# Designing a minibinder against a Pasteurellaceae tail assembly chaperone

A tryptophan on a target helix is the landmark of this site on a tail assembly chaperone from Pasteurellaceae. The site also takes in hydrophobic helical surfaces, a few charged side chains and two loops that each carry a phenylalanine.

Target sequence: MTDNVDNKELAILFPTAQITVGGEEVEVKEYTLKQQLQHNAKFVPFINALRATMGNQQADFSVDELMACLAENYQSVLELVAISINKPIAFVEGLNAREGEDLLLAWWTVNSDFFTRRVVQPIVERKTKDELYKQVQASAQS

Starting design, a 78-residue minibinder: SEQEKIEALLKKFKILIDYAQRLIKEHKVSKKLINNVEKIIKKYKKYKKGADSADQVLVAITKLMFNIYMIEGEIKSQ

Predicted complex (target, then binder):
């Protein structure tokens, strides 16, 4: 009963954001399936870098560590932001520092759920495989 | 403004906390993940009194989402 209501509450979390940057009102959107497949080469390296930064099962990382990850992967980040707002990369590259920071915050607010899920999924899958392997090993030794 | 961004993020943070707490209440969840969520709830309470930046709140939300997905993974494996 409560589980159905609680799950729907997650579905209504910030799926888009409206922001004015570069003299235009732009909409920051979650990536569609087509965009994910079309731009997989841009997503995968960035998601791998995020996984290294968010790291261990603890997700014990600082603001500075996340910002360093974004900076180290800046070309991918700018491309993914451009896709998220449906603008040419030149539009994103031309923003001043304040507008760029505002856009980056909005972009992460909208899309962090997607990126975090992509970071965690292989960790959970690996744990499941490791537990199965331990069970097989234990059976063989008995 | 910065304060408006913080307030919007705190609303999202609360929703996710409530969801995480419901998962922990209704399912068998490892103590490690419960402790992680409890530490993050302490950050929420601190930031509700006054956060220094929207970035602080957003990073705490990201940490909470990570732990929620780990919790969901444990539940699915049961």
């Amino acid at each position: 009963m409560t589980d159905n209501v609680d799950n729907k509450e997650l579905a209504i979390l910030f799926p888009t954001a409206q922001i004015t940057v570069g003299g235009e009102e732009v909409e920051v959107k979650e990536y569609t399936l087509k965009q994910q497949l079309q731009h997989n080469a841009k997503f995968v390296p960035f998601i791998n870098a995020l996984r290294a930064t968010m790291g261990n099962q603890q997700a014990d990382f600082s603001v500075d560590e996340l910002m360093a990850c974004l900076a180290e992967n800046y070309q991918s980040v700018l491309e993914l932001v451009a896709i998220s707002i449906n603008k040419p990369i030149a539009f994103v590259e031309g923003l001043n520092a304040r507008e760029g920071e505002d856009l980056l915050l909005a972009w992460w607010t909208v899309n962090s759920d997607f990126f975090t899920r992509r970071v965690v999924q292989p960790i959970v899958e690996r744990k499941t495989k490791d537990e199965l392997y331990k069970q097989v090993q234990a059976s063989a030794q008995s | 403004s910065e304060q408006e961004k913080i307030e919007a993020l705190l609303k999202k943070f609360k929703i996710l906390i409530d969801y995480a707490q419901r998962l922990i209440k209704e399912h068998k969840v490892s103590k490690k993940l419960i402790n992680n969520v409890e530490k993050i709830i302490k950050k929420y309470k601190k930031y509700k009194k006054g956060a220094d930046s929207a970035d602080q709140v957003l990073v705490a939300i990201t940490k909470l989402m990570f732990n929620i997905y780990m919790i969901e993974g444990e539940i699915k494996s049961q």

Every structure and every effect on binding described here is computed, and none is measured.

The binder's third helix lies across the target's Trp108 and extends toward its Val120. The first helix faces the target's Leu13 and Phe14, and the second approaches the target loop around Gln58. Each step makes substitutions in the running best, initially the starting design, and they are carried forward only if the variant ranks higher.

## Around the target's Trp108 and Phe14

Step 1. Is the L58Q+V59F variant affinity-enhancing, affinity-reducing or neutral toward the target?

Prediction: Strongly affinity-reducing. In the binder's third helix, Leu58 rests against the target's Leu105, Trp108 and Thr109. Glutamine keeps those neighbours and hydrogen-bonds to target Thr109 and Ser112, but that may not repay the cost of burying an amide. Next door, phenylalanine reaches target Leu66 and Trp108 while giving up the valine's contact with Phe61. Either substitution could be responsible.

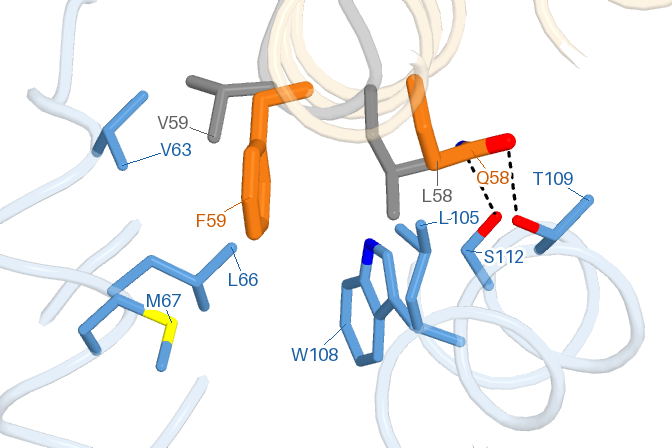
L58Q+V59F near target Val63, Leu105, Trp108 and Thr109, with old side chains gray, new ones orange and target residues blue. The close-ups each come from a single predicted structure, whose polar contacts are dashed; the discussion ignores those that don't recur across predictions.

Step 2. How does K12L+I15A change affinity for the target?

Prediction: Probably lowers it sharply. Lys12, in the binder's first helix, lies against target Phe14 and hydrogen-bonds to the backbone of Thr109. Leucine touches target Leu13 and Phe14 but cannot make that bond. Shortening binder Ile15 to alanine also removes most of its contact with Leu13, so both polar and hydrophobic losses may contribute.

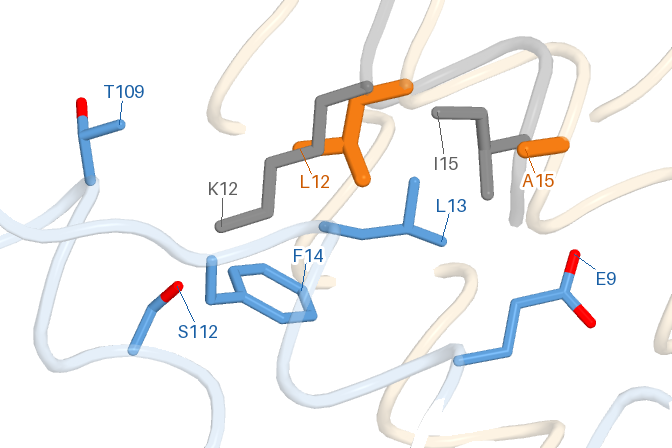
K12L+I15A beside target Leu13, Phe14 and Thr109.

## Along the binder's third helix

Step 3. Is M65K+M70Q a gain, a loss or neutral for binding?

Prediction: Loss. Binder Met70 spans the target's Val120, Ile123 and Lys127, whereas glutamine retains only Val120. At binder position 65, lysine trades contact with target Asp113 for Phe14 and a hydrogen bond to Ser112. Reduced hydrophobic coverage at position 70 is a plausible cause, though it is not tested alone.

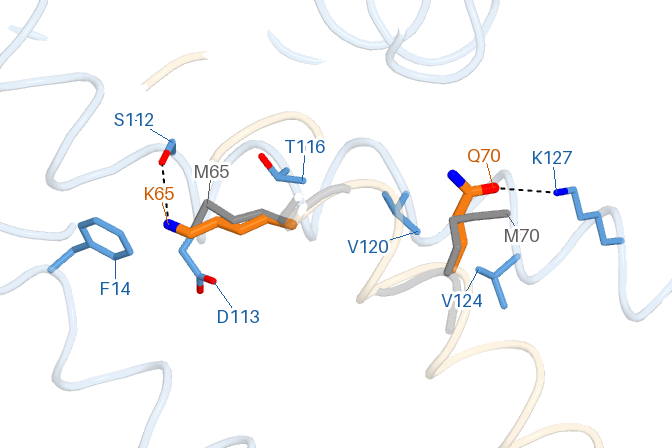
M65K+M70Q with target Phe14, Ser112, Asp113, Val120 and Lys127.

Step 4. Would you classify L58F+G73A as affinity-enhancing, affinity-reducing or neutral?

Prediction: Affinity-reducing, by a wide margin. Binder Phe58 reaches target Leu66 and Met67 but leaves Thr109. Binder Ala73 settles against target Val124, which glycine only grazes, while binder Met70 loses target Ile123. The added hydrophobic contacts do not explain the result; perhaps the larger side chains disturb how the helix sits.

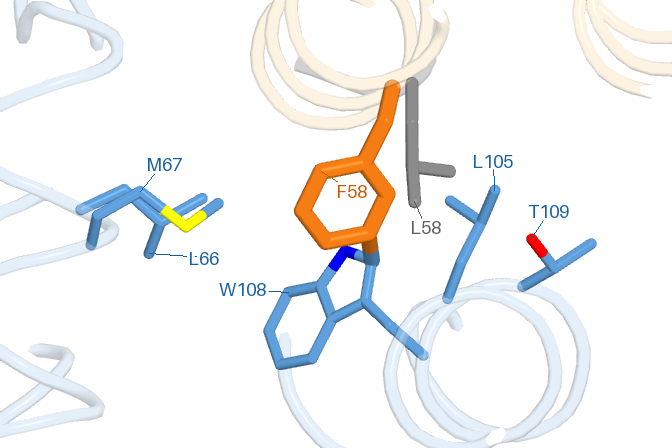
L58F among target Leu66, Met67, Leu105, Trp108 and Thr109.

Step 5. What does R22A+F66L do to affinity?

Prediction: Probably lowers it. Alanine removes the salt bridges from Arg22, in the binder's first helix, to target Asp6 and Glu9. Binder Phe66 fits among the target's Met54, Ala59, Val119, Val120 and Ile123. Leucine keeps Met54 and Val119 but exchanges the others for Gln58, Phe61 and Thr116. Lost charge pairing and altered packing could both matter.

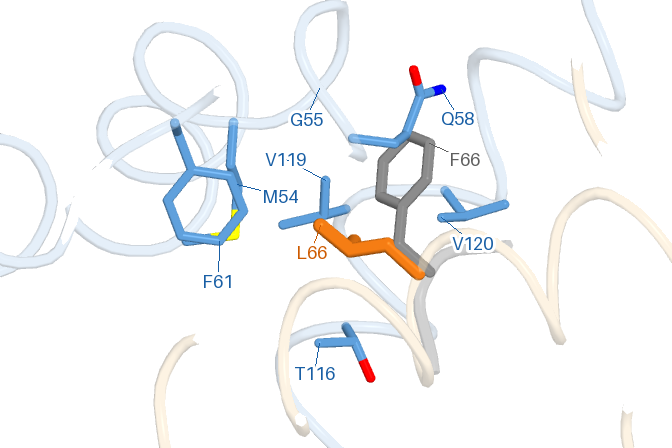
F66L near target Met54, Phe61, Val119 and Val120.

Step 6. Which label suits R22A+Y69R with respect to binding: gain, loss or neutral?

Prediction: A large loss. Binder Tyr69 hydrogen-bonds to target Asp113 and Arg117 while lying against Thr116, Arg117 and Val120. Arginine forms a salt bridge with Asp113, but brings positive charge close to Arg117 and loses Thr116. With the binder's Arg22 salt bridges also gone, the new pairing appears insufficient.

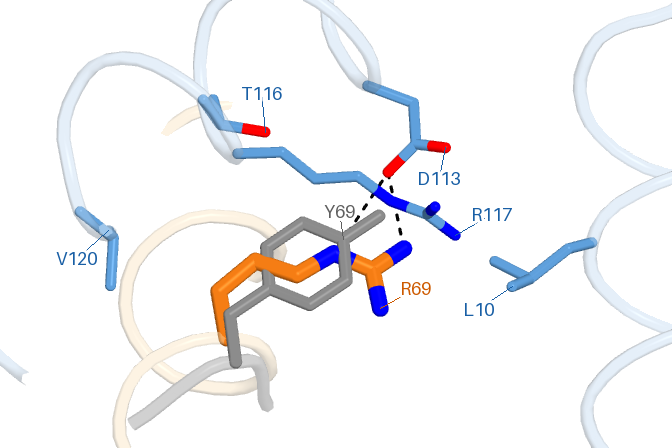
Y69R beside target Asp113, Thr116, Arg117 and Val120.

Step 7. Does Y19F+F66M count as affinity-enhancing, affinity-reducing or neutral?

Prediction: Neutral. Methionine at binder position 66 keeps target Met54, Ala59 and Val120, and exchanges Val119 and Ile123 for Phe61 and Thr116. A long, flexible hydrophobic chain seems able to stand in for the ring. In the first helix, Phe19 meets target Asp6 and Glu9 in place of Leu10. The starting design remains the running best.

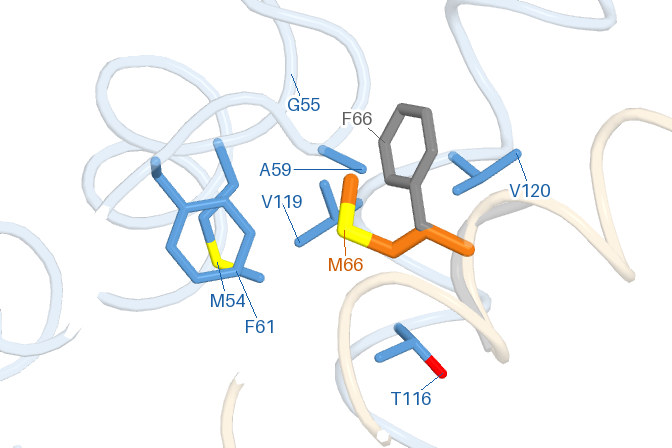
F66M among target Met54, Ala59, Phe61, Thr116 and Val120.

Step 8. How does affinity respond to K32A+L58R?

Prediction: It probably falls steeply. Arginine at binder position 58 hydrogen-bonds to target Thr109 but abandons the leucine's packing against Leu105 and Trp108, a surface that likely suits a charge poorly. Binder Lys5 also loses its salt bridge to target Asp102, and alanine at position 32, in the second helix, no longer reaches target Gln58.

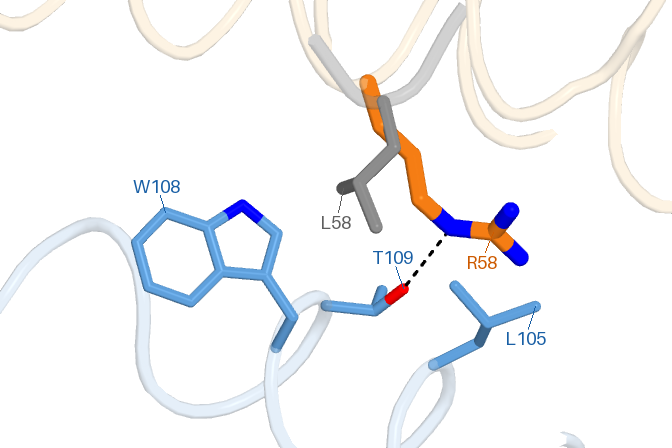
L58R next to target Leu105, Trp108 and Thr109.

Step 9. For binding, is E26D+Y69R a gain, a loss or neutral?

Prediction: Loss. Binder Glu26 only brushes target Thr2, and aspartate makes no lasting contact. Binder Arg69 again pairs with target Asp113 while sitting close to Arg117. Two setbacks with different partner substitutions suggest that this mixed-charge patch prefers tyrosine, which can hydrogen-bond to both residues without repelling either.

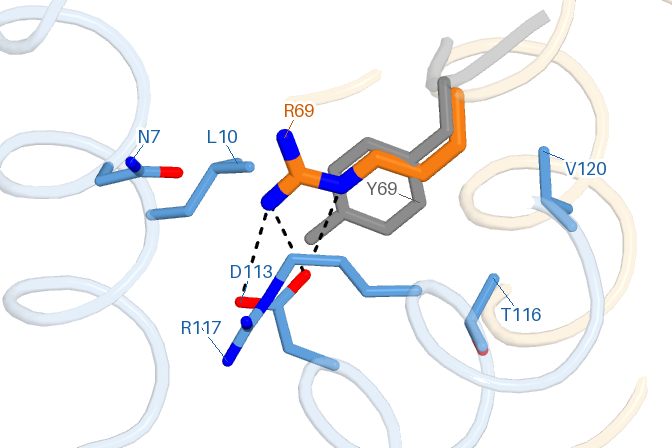
Y69R with target Asp113, Arg117 and Val120.

## The target's two loops and the adjoining helices

Step 10. Is K12V+K32A affinity-enhancing, affinity-reducing or neutral?

Prediction: Affinity-reducing. Valine at binder position 12 still touches target Phe14, but has no side-chain donor for the backbone of Thr109. Binder Ala32 again gives up target Gln58. Together with step 2, this suggests that hydrophobic contact replaces only part of what Lys12 provides.

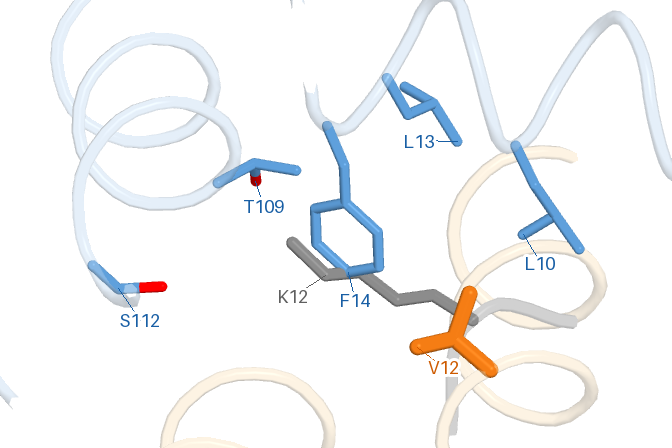
K12V near target Leu13, Phe14 and Thr109.

Step 11. How does L58F+Y69Q change affinity?

Prediction: Probably lowers it greatly. Binder Gln69 keeps the tyrosine's hydrogen bonds to target Asp113 and Arg117, along with its packing partners. Binder Phe58 again trades target Thr109 for Leu66 and Met67. The resemblance to step 4 casts suspicion on phenylalanine, although losing the tyrosine ring may also carry a cost.

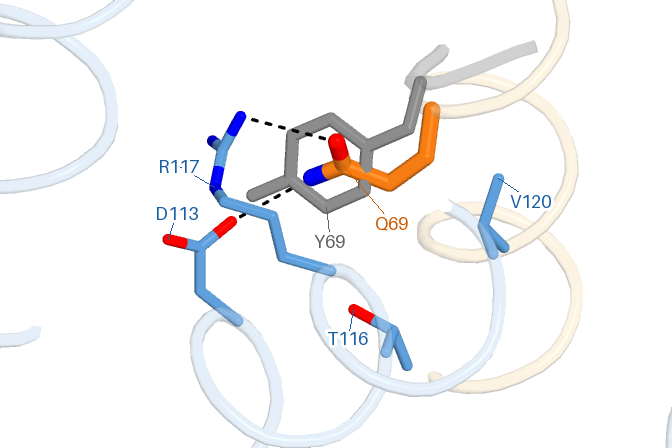
Y69Q beside target Asp113, Thr116, Arg117 and Val120.

Step 12. Would you label E26D+V59S a gain, a loss or neutral?

Prediction: Loss. Binder Val59 nestles against target Phe61 and Val63, while the smaller, polar serine keeps only Val63. Binder Lys5 also slips off target Leu105. Since position 26 has little contact to lose, thinner hydrophobic packing at position 59 is the likelier explanation.

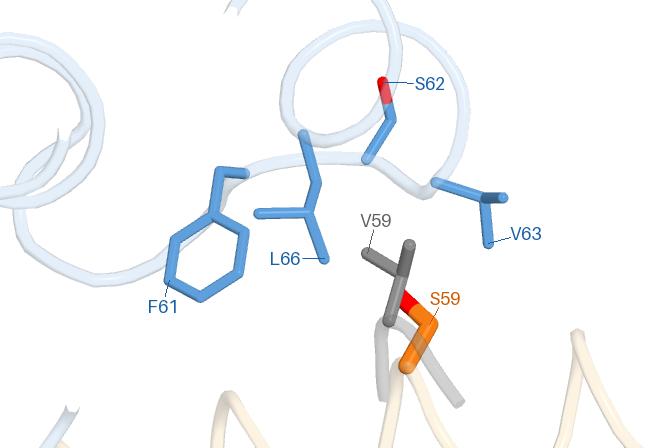
V59S with target Phe61, Ser62, Val63 and Leu66.

Step 13. How would you classify L16A+L58N: affinity-enhancing, affinity-reducing or neutral?

Prediction: Strongly affinity-reducing. In the running best, binder Leu16 touches target Leu13, and binder Leu58 covers the Trp108 patch. Alanine is shorter and asparagine more polar, so both would be expected to weaken hydrophobic packing. The variant cannot be placed reliably on the target, however, so its contacts are unknown.

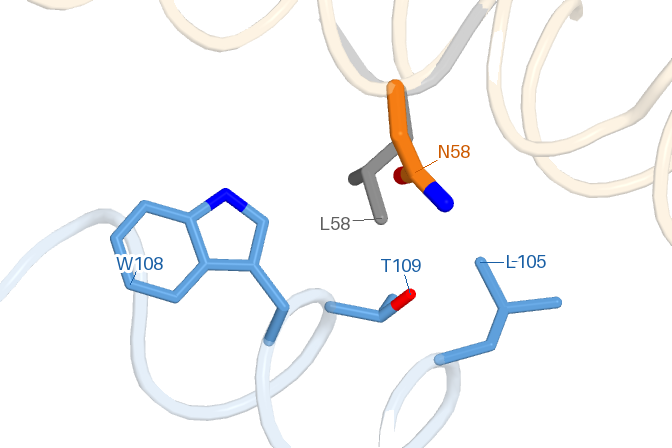
L58N near target Leu105, Trp108 and Thr109, with the variant laid onto the earlier design's pose.

Step 14. What happens to affinity with K5L+K12F?

Prediction: It probably drops a long way. Binder Leu5 keeps target Leu105 but forfeits the salt bridge to Asp102. Binder Phe12 meets target Leu13, losing Phe14 and the backbone bond to Thr109. The binder shifts, and its Ile15 and Leu16 leave target Leu13. The two lysines may help hold the first helix in register.

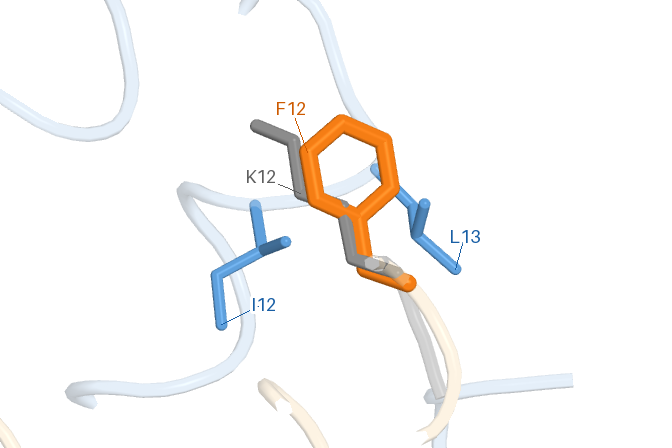
K12F beside target Ile12 and Leu13, with the old binder laid onto the new pose.

Step 15. Is binding with K12L+M65H best labelled gain, loss or neutral?

Prediction: A large loss. Binder His65 keeps the methionine's contact with target Asp113 and adds Thr116. Binder Leu12, however, merely skims target Ile12, losing both Phe14 and the Thr109 bond, and binder Leu16 leaves target Leu13. A loosened first helix is a reasonable inference, without clearing histidine. The running best is still the starting design.

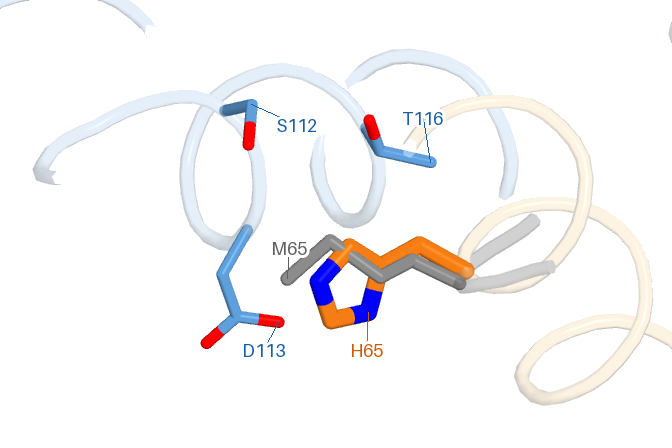
M65H next to target Ser112, Asp113 and Thr116.

## From the target's Gln58 loop to Trp108

Step 16. Is the N36Y+K63A variant affinity-enhancing, affinity-reducing or neutral?

Prediction: Affinity-enhancing. Asn36, in the binder's second helix, hardly reaches target Gln58, whereas tyrosine hydrogen-bonds to it and lies against both Gln58 and Ala59. Binder Ala63 gives up the lysine's packing and backbone bond with target Phe61, but binder Lys39 gains contact with target Ala59 and a salt bridge to Asp60. The smaller residue may let the loop settle against the second helix, though the two effects cannot be separated. Both substitutions enter the running best.

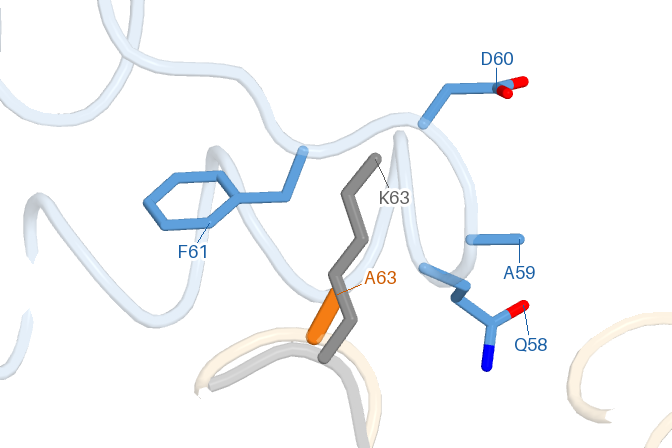
K63A beside target Gln58, Ala59, Asp60 and Phe61.

Step 17. How does adding L16I+V59F change affinity?

Prediction: Probably lowers it. Binder Leu16 now touches target Leu10, and isoleucine adds Leu13 and Phe14. Binder Phe59 gains target Leu66 and Trp108 but loses Phe61, as in step 1, and binder Arg22 loses its salt bridge to target Asp6. These mixed changes offer no clear explanation, though the ring may fit less well than valine. Neither substitution is kept.

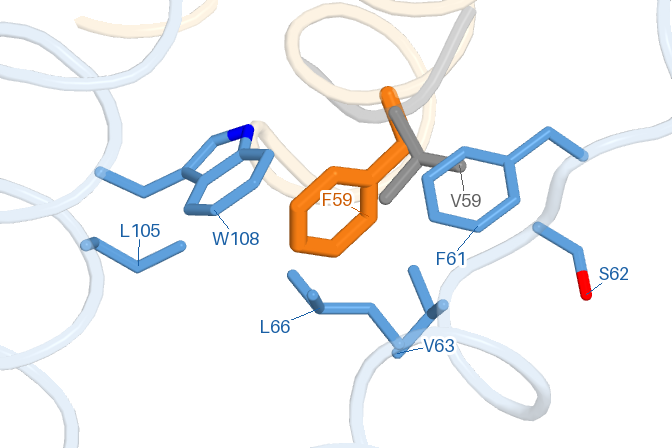
V59F among target Phe61, Val63, Leu66 and Trp108.

Step 18. Is D55W+M65K a gain, a loss or neutral with respect to binding?

Prediction: Gain. Asp55, in the binder's third helix, touches only target Val63. Tryptophan extends across the target's Val63, Leu66, Met67, Leu104, Leu105 and Trp108, and both contacts and hydrogen-bonds to Glu101. Its broad ring and NH donor suit a hydrophobic hollow with an acidic rim. Binder Lys65 touches target Asp113, as methionine does. The contacts point to tryptophan as the likelier contributor, but no variant isolates it. Both substitutions are carried forward.

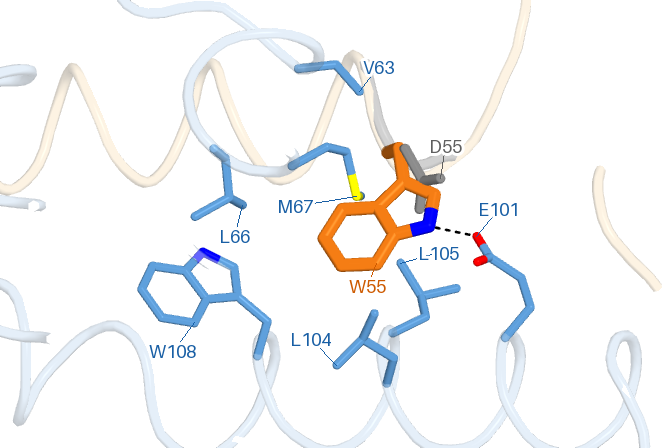
D55W among target Val63, Leu66, Met67, Glu101, Leu104, Leu105 and Trp108.

## The whole interface

The overall best design carries N36Y+D55W+K63A+M65K. It ranks far above the start in predicted binding, and its interface is modelled with confidence.

Final sequence: SEQEKIEALLKKFKILIDYAQRLIKEHKVSKKLINYVEKIIKKYKKYKKGADSAWQVLVAITALKFNIYMIEGEIKSQ

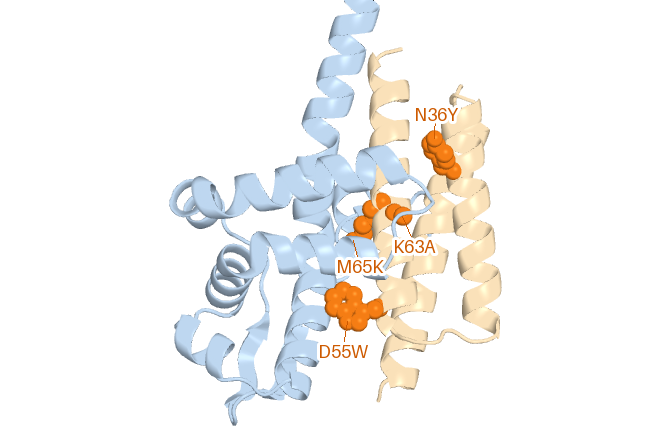
The final complex, with the target pale blue, the binder pale orange and the side chains that differ from the start as orange spheres.

What does this target want from a binder? Because every step pairs two substitutions, preferences at single positions are inferences. The predictions favor a largely hydrophobic face on the third helix, with tryptophan at 55, leucine at 58 and valine at 59 covering the target surface from Phe61 and Val63 across to Trp108. Binder Thr62, never varied, hydrogen-bonds to Trp108. Farther along the binder, they favor phenylalanine or methionine at 66, tyrosine at 69 to meet target Asp113 and Arg117, and methionine at 70. Lysine at 65 appears in both a loss and a gain, so its value is unsettled.

On the flanks, the predictions favor binder lysines at 5 and 12, which combine packing with polar bonds, and tyrosine at 36 together with alanine at 63 against the Gln58 loop. They disfavor polar, charged or aromatic replacements at 58, serine or phenylalanine at 59, purely hydrophobic side chains at 12, removal of Arg22, and a positive charge at 69 beside the target's Arg117.